The starting design was a 65-residue minibinder directed at exodeoxyribonuclease III from Podarcis lilfordi. Every structure and outcome below was computed, not measured.

Target: MSLQLLSWNINGCNIPEKRKKIFHILKKEQLDIICLQETHVTRLHRKVLINKRLGQEFISSDKVKKRGVVIYAKESLSPKFLFKDEHGRILAIEIQYQGEKLLILGIYAPNEGKSEFYKKLQGTMLDHLDYNNIIMMGDMNGVVSTNMDKSQSQNITKDGRLPKTFFEMTDNMDLIDIWRTKTH

Starting binder: RRIFFLNSSSARARLSARSDDDGSSFRFRTDDGATVRVTPLPFDDDDLDALDDDDRVFRFRIRFN

Structure prediction before any mutation:
């Protein structure tokens, strides 16, 4: 038995036809956890993100039509809200899976001020170190190593290196980057 | 303790570079000796082409031992 997860930076979903197509794509799959970034849906208008076919929704949003993270989780996972920011960049929930609790952390990192962003996130995560399993997913807006993770994307989207504060956080939390072959 | 992350920026770069593992699973051993297997999964591109989003979607299967 496995968890099926999907991360998608949708770059806005306020246009009803685009939103309907996104939902149509997602409901065709047997997904347990769905994390969408850049919803661009304001706090006031958050009802457009409700879709019970995808699961129970959890939302981090801003007052303006920018950013936004939504996590959908199947009800069978007993999802529970943990924390969020006020700007649509950070959202965390708890799920129950195979008799254990898991923390699911959804991220839409900023282009600028990444160091302060991850420092703040690390501070928040200090209150949640009792989880044996943490899944941090989303758009970190940067790569772990530009030599390994960058390829032919120099003219499309260039993700810079993640800041020192990111690696301090991942070291303190024993986070494993699944795109590396390290084990501890 | 088993703690891991799924960075879509790294996943996007590695899938574009055609990883030597050819979409096979990534296996990790946790501190308690359990095996975690993470498999990138293909996603239906026909509907994504209409949205021009196929490089921004990442689907994963995580199997706990």
């Amino acid at each position: 038995m496995s968890l099926q997860l999907l991360s998608w930076n949708i770059n806005g979903c306020n246009i009803p036809e685009k939103r309907k197509k996104i939902f149509h794509i997602l409901k065709k799959e047997q997904l347990d956890i769905i994390c969408l970034q850049e919803t661009h849906v304001t706090r006031l208008h958050r009802k457009v993100l409700i879709n019970k076919r995808l699961g129970q929704e959890f939302i981090s949003s801003d007052k303006v039509k920018k950013r936004g993270v939504v996590i959908y989780a199947k009800e069978s996972l007993s999802p529970k809200f943990l924390f969020k920011d006020e700007h649509g960049r950070i959202l965390a929930i708890e799920i129950q899976y195979q008799g254990e609790k898991l923390l699911i952390l959804g991220i839409y990192a900023p282009n600028e001020g990444k160091s302060e962003f991850y420092k703040k996130l690390q501070g928040t995560m200090l209150d949640h170190l009792d989880y044996n399993n943490i899944i941090m997913m989303g758009d970190m807006n940067g790569v772990v190593s530009t030599n390994m993770d960058k390829s032919q994307s120099q003219n499309i989207t260039k993700d810079g290196r993640l800041p020192k504060t990111f690696f301090e956080m991942t070291d303190n939390m024993d986070l494993i980057d699944i795109w590396r072959t390290k084990t501890h | 303790r088993r703690i891991f992350f799924l960075n879509s920026s790294s996943a996007r770069a590695r899938l574009s570079a055609r990883s030597d593992d050819d979409g096979s699973s990534f296996r990790f051993r946790t501190d308690d000796g359990a095996t975690v297997r993470v498999t990138p999964l293909p996603f239906d591109d026909d509907d994504l082409d209409a949205l021009d989003d196929d490089d921004r979607v990442f689907r994963f299967r995580i199997r706990f031992n």

The binder's first strand paired with the target backbone from N132 to G138 and at I176, while its fourth paired along target L3 to S7. Its first helix lay over target W179, and its second helix and adjoining loops met target W8, K21 and I25.

## Trial 1

R2M replaced a hydrogen-bond partner of target N132 and N133, and A13N a contact with target D149. My read of the prediction: probably no real difference in affinity. The variant had no reliable pose to interpret, and the starting design stayed.

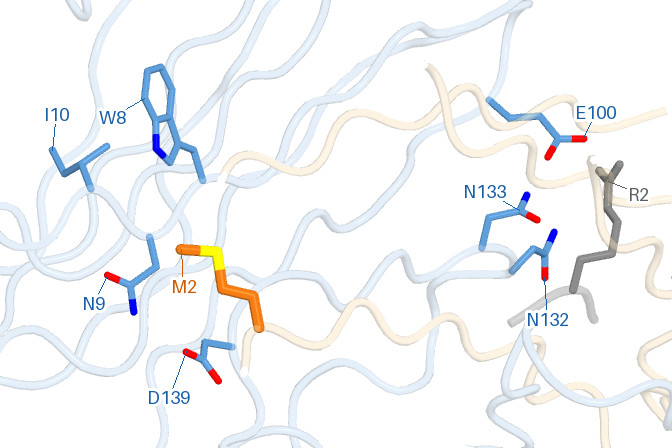
R2M on the earlier pose near target N132 and N133, with the old side chain gray, the new orange and the target blue. These views use one predicted model apiece and draw its polar contacts as dashes; the text follows the consensus of the predictions, so the two can differ.

## Trial 2

I3M changed a residue nestled against target I134 and L175, R56K one beside target N9 and N11, and R59N one salt-bridged to target E29. Taken as a set, they appeared to disfavor predicted binding and were dropped. Losing the salt bridge may have mattered, but the pose was too uncertain to tell.

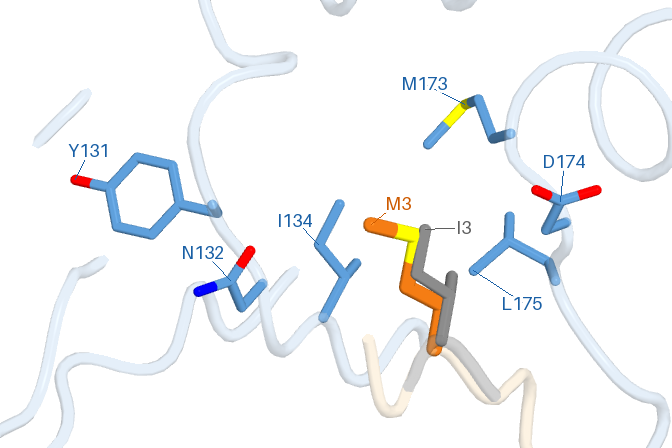
I3M near target I134, M173 and L175.

## Trial 3

N7D, S8I and P40Q changed residues that touched target M140, G138 and W179, respectively. In summary, the prediction was a large improvement, making this the best design so far.

Binder I8 kept the backbone bond to target G138 and added packing against target S7, N9 and D139. Binder D7 hydrogen-bonded to the target M140 backbone, despite sitting near the like-charged target D139, while binder Q40 made no lasting contact. The larger nonpolar side chain at position 8 plausibly filled space that serine left empty, though no edit was isolated.

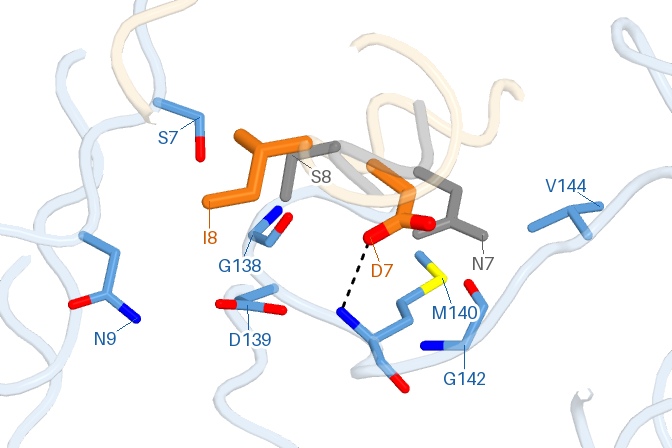
N7D and S8I among target S7, N9, G138, D139 and M140.

## Trial 4

F4I replaced a ring resting on target I135 and I178, and S24V a residue with no regular target contact. The pair appeared to impair modelled binding and was discarded. Binder I4 kept its backbone bonds but lost target I178, suggesting that isoleucine covered this hydrophobic patch less fully.

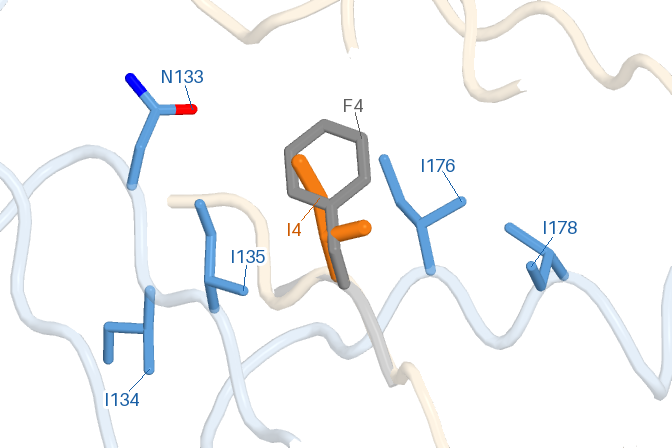
F4I near target I135 and I178.

## Trial 5

F4I returned with F28Y, at a ring touching target I178 and W179, and R59I, at the arginine bound to target Q4 and E29. From what the model said, binding was likely unchanged, so the best design so far stood. Binder Y28 kept both contacts, and binder I59 packed against target L6, E29 and L31, perhaps compensating for the lost salt bridge.

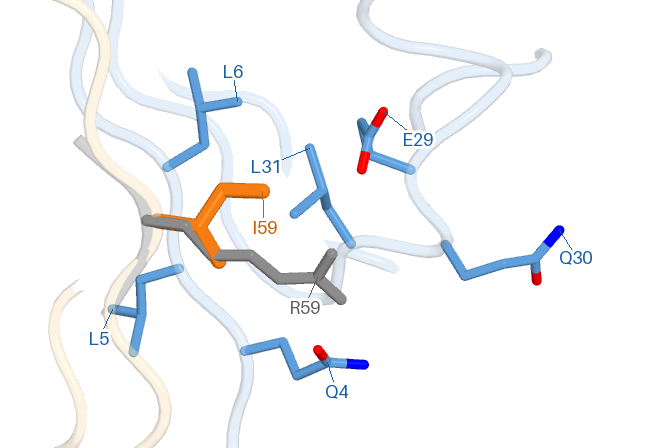
R59I near target L6, E29 and L31.

## Trial 6

R1M removed an arginine hydrogen-bonded to the backbone of target L129 and M173, and F4I again removed the ring on target I135 and I178. My read: probably a loss in predicted affinity, so neither was kept. Binder M1 touched only target I134, and binder I4 lost target I135. Either reduction could have contributed.

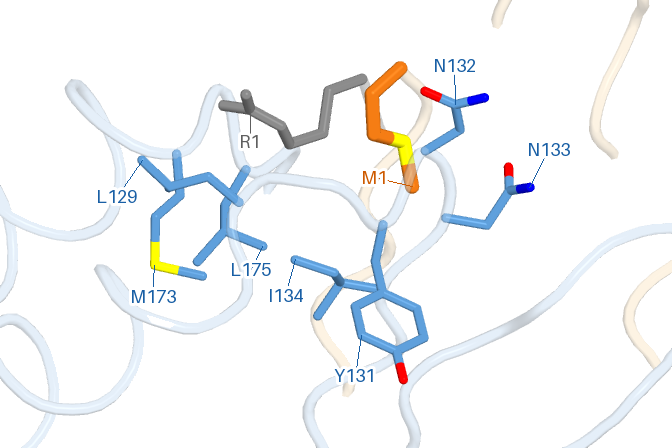
R1M near target L129, I134 and M173.

## Trial 7

F4I was paired with F5V, which shrank a ring touching target M136, M140, F166 and W179, among others. Taken together, they appeared to disfavor computed binding and were set aside. The pose shifted, binder I4 retained only backbone bonds, and binder V5 lay against target M136, I176 and D177. Removing two adjacent rings may have left the strand poorly anchored.

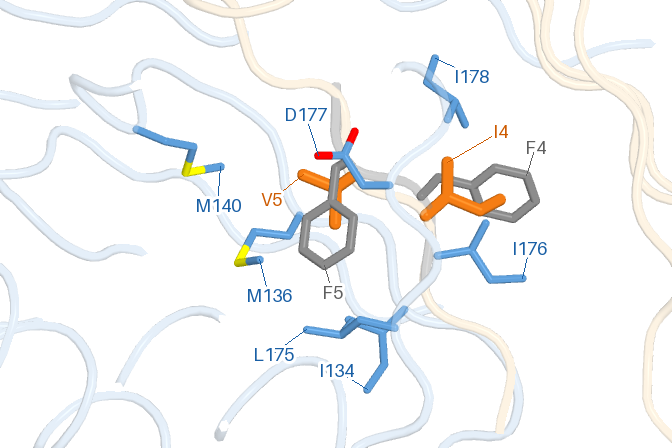
F4I and F5V near target I134, M136 and I176.

## Trial 8

R1M, at the arginine beside target L129 and M173, joined A11P and R12E, whose original residues grazed target W179 and had no consistent contact, respectively. In summary, a large predicted setback, and nothing was retained. No dependable pose emerged. Proline lacks a backbone NH and may have disturbed the first helix.

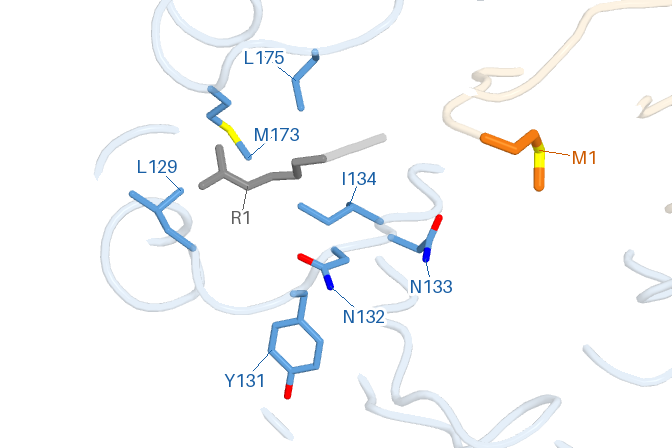
R1M on the earlier pose near target L129, N132 and M173.

## Trial 9

F26M replaced a ring on target W179, while D52L and R59N removed salt bridges to target K18 and E29. These edits appeared to impair predicted binding severely and were dropped. The model could not place the binder confidently. Asparagine at position 59 presumably offered neither arginine's charge nor isoleucine's nonpolar packing, though the other edits could be responsible.

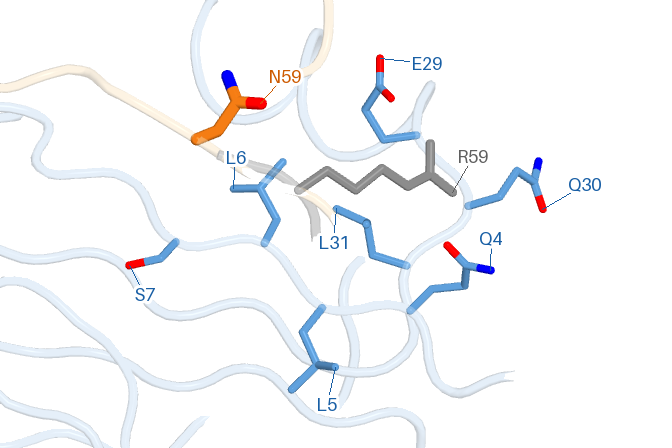
R59N on the earlier pose near target Q4, E29 and L31.

## Trial 10

F5V, at the ring spanning target M136 to F166, was combined with F28Y, beside target I178 and W179, and R59I, beside target E29. From what the model said, they likely enhanced binding, and this became the best design so far.

Binder V5 touched target F166, binder Y28 touched target W179, and binder I59 again met target L6, E29 and L31. Unlike trial 5, this variant kept the ring at position 4 and shrank the one at 5. That arrangement seemed preferable, although valine's sparser contacts did not explain why.

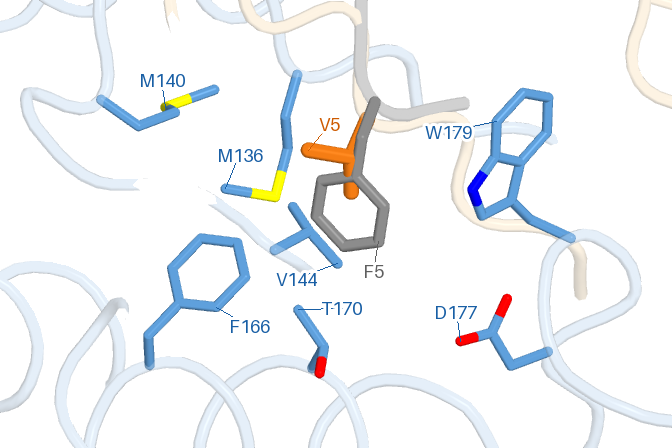
F5V near target M136, M140 and F166.

## Trial 11

A13M enlarged a residue that brushed target V143 and I156, and L41I reshaped one against target E29. My read: probably a loss in modelled affinity, and both were discarded. Binder M13 packed on target V143 and binder I41 kept its contact, but binder S10 lost its hydrogen bond to target V144. The methionine may have nudged the helix.

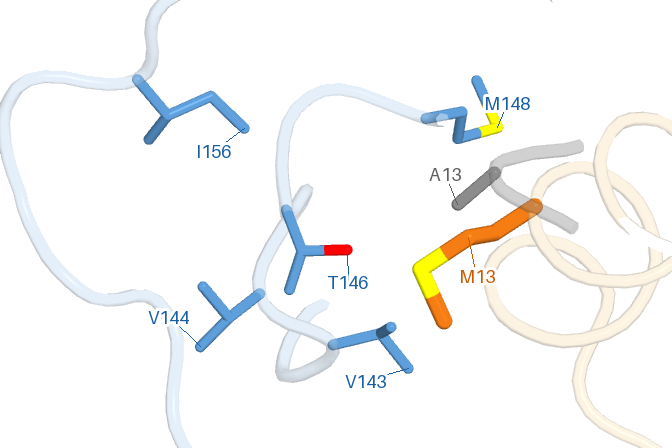
A13M near target V143, V144 and I156.

## Trial 12

R1M again replaced the arginine bonded to target L129 and M173, now with A50L, at an alanine touching target K21. Taken as a pair, they appeared to favor predicted binding and became part of the best design so far.

Binder M1 packed against target N132, I134 and M173. Binder L50 reached both E17 and K21 of the target, and binder L51 also gained target K21. Leucine plausibly covered the nonpolar stems of these charged side chains. R1M had also appeared in losing variants, so its own contribution remained uncertain.

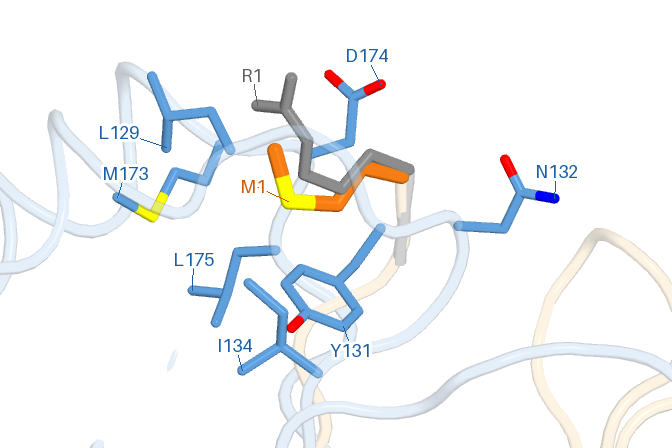
R1M near target N132, I134 and M173.

## Trial 13

L6M changed a residue packed among target L5, I135 and M137, while A13G and D52E changed ones that skimmed target V143 and N11. In summary, a predicted setback, not carried forward. The binder shifted, and its M6 met target M140 and V144, without leucine's backbone bonds. Binder G13 had no stable contact and E52 stayed marginal. Leucine may have helped hold the strand in register.

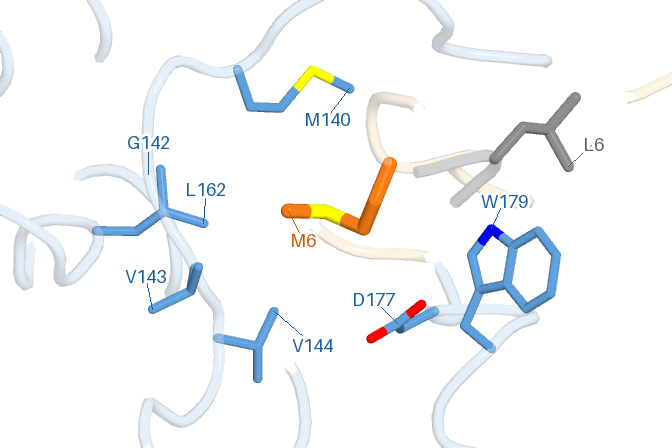
L6M near target M140 and V144, with the old binder laid onto the new pose.

## Trial 14

A13E altered a light contact with target V143, D47Y removed a salt bridge to target K21, and F60L removed a ring on target W179. The set appeared to impair computed binding greatly and was dropped. In a shifted pose, binder E13 grazed target D149, binder Y47 met target H24 and I25, and binder L60 packed on target L5. The lost charge pair and aromatic contact were both plausible causes.

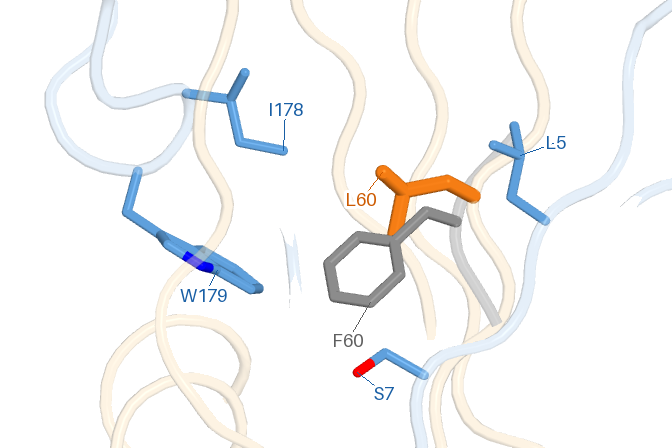
F60L near target L5 and W179.

## Trial 15

Y28F removed the hydroxyl from a ring on target I178, and F43L shrank a residue touching target W8 and I25. From what the model said, they likely had no effect on binding, so the best design so far remained. Binder F28 kept target I178 and added D177, while binder L43 kept only target I25. Neither the hydroxyl nor this W8 contact seemed essential.

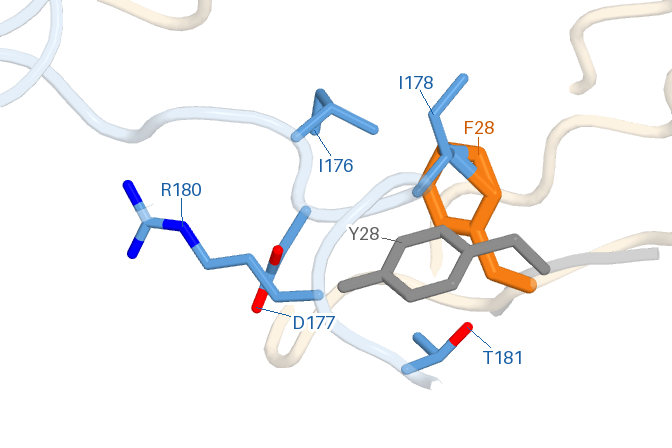
Y28F near target D177 and I178.

## Trial 16

F4R replaced the ring on target I135 and I176, S10G a hydrogen-bond partner of target V144, and D52T a faint contact with target N11. My read: probably a large loss in predicted affinity, and none was kept. The pose was unreliable, but a charge would be expected to fit poorly against two isoleucines, and glycine can loosen a helix.

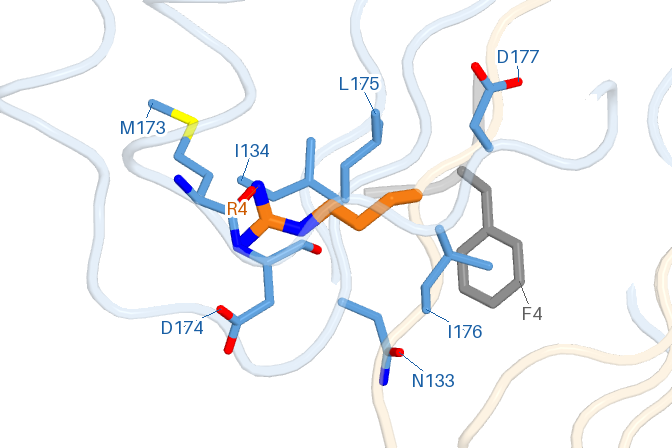
F4R on the earlier pose near target I134 and I176.

## Trial 17

D7A removed a hydrogen-bond partner of target M140, L51E put a charge where leucine touched target W8, K18 and K21, and I59L altered the contact with target L6, E29 and L31. Taken together, they appeared to disfavor modelled binding strongly and were dropped. Without a trustworthy pose, the lost hydrogen bond and a charge against tryptophan remained only candidate explanations.

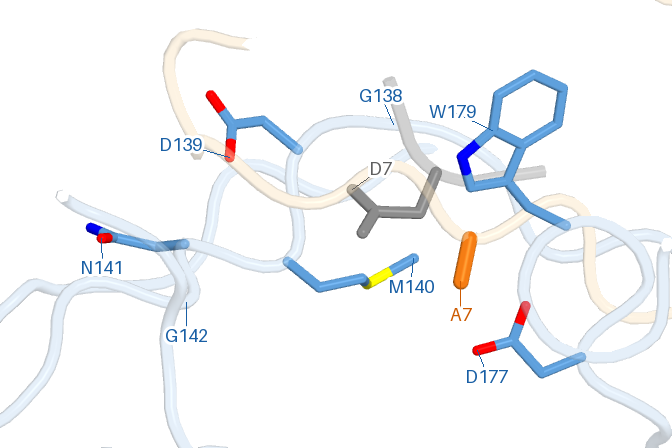
D7A near target D139, M140 and G142.

## What this target wants

The overall best came from trial 12. It carried R1M, F5V, N7D, S8I, F28Y, P40Q, A50L and R59I, and its predicted binding was far better than the start's, with a confidently modelled interface.

Final binder: MRIFVLDISSARARLSARSDDDGSSFRYRTDDGATVRVTQLPFDDDDLDLLDDDDRVFIFRIRFN

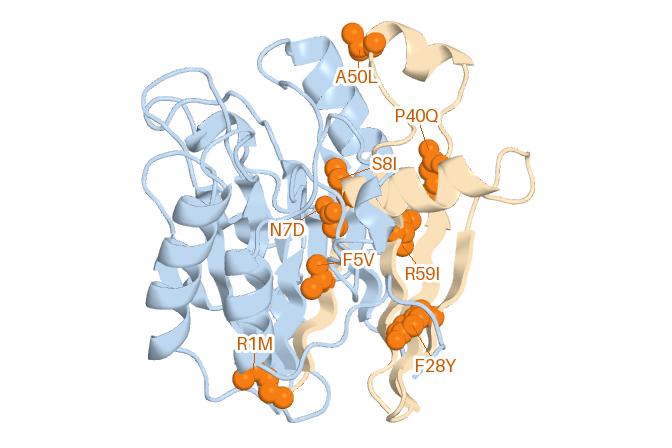
The final complex, with the target pale blue, the binder pale orange and side chains that differ from the start as orange spheres.

The predictions favored two binder strands paired with the target backbone and lined with hydrophobic side chains: I3, F4 and L6 against target I134 to M137, and I59, F60 and I62 against target L6, W179 and L5. Valine served at binder position 5 when F4 remained.

Around these strands, the favored binder had bulky nonpolar I8 by target G138, polar D7 and S10 bonding to the target backbone, and rings at 26 and 28 on target W179 and I178. Its L50 and L51 covered target K21, with D47 supplying the opposite charge.

Because edits came in groups, the warnings are inferences. The predictions argued against charges at binder positions 4 and 51, asparagine at 59, proline or glycine in the first helix, and changes at 4, 6 or 60 that give up hydrophobic packing or disturb the strands' alignment.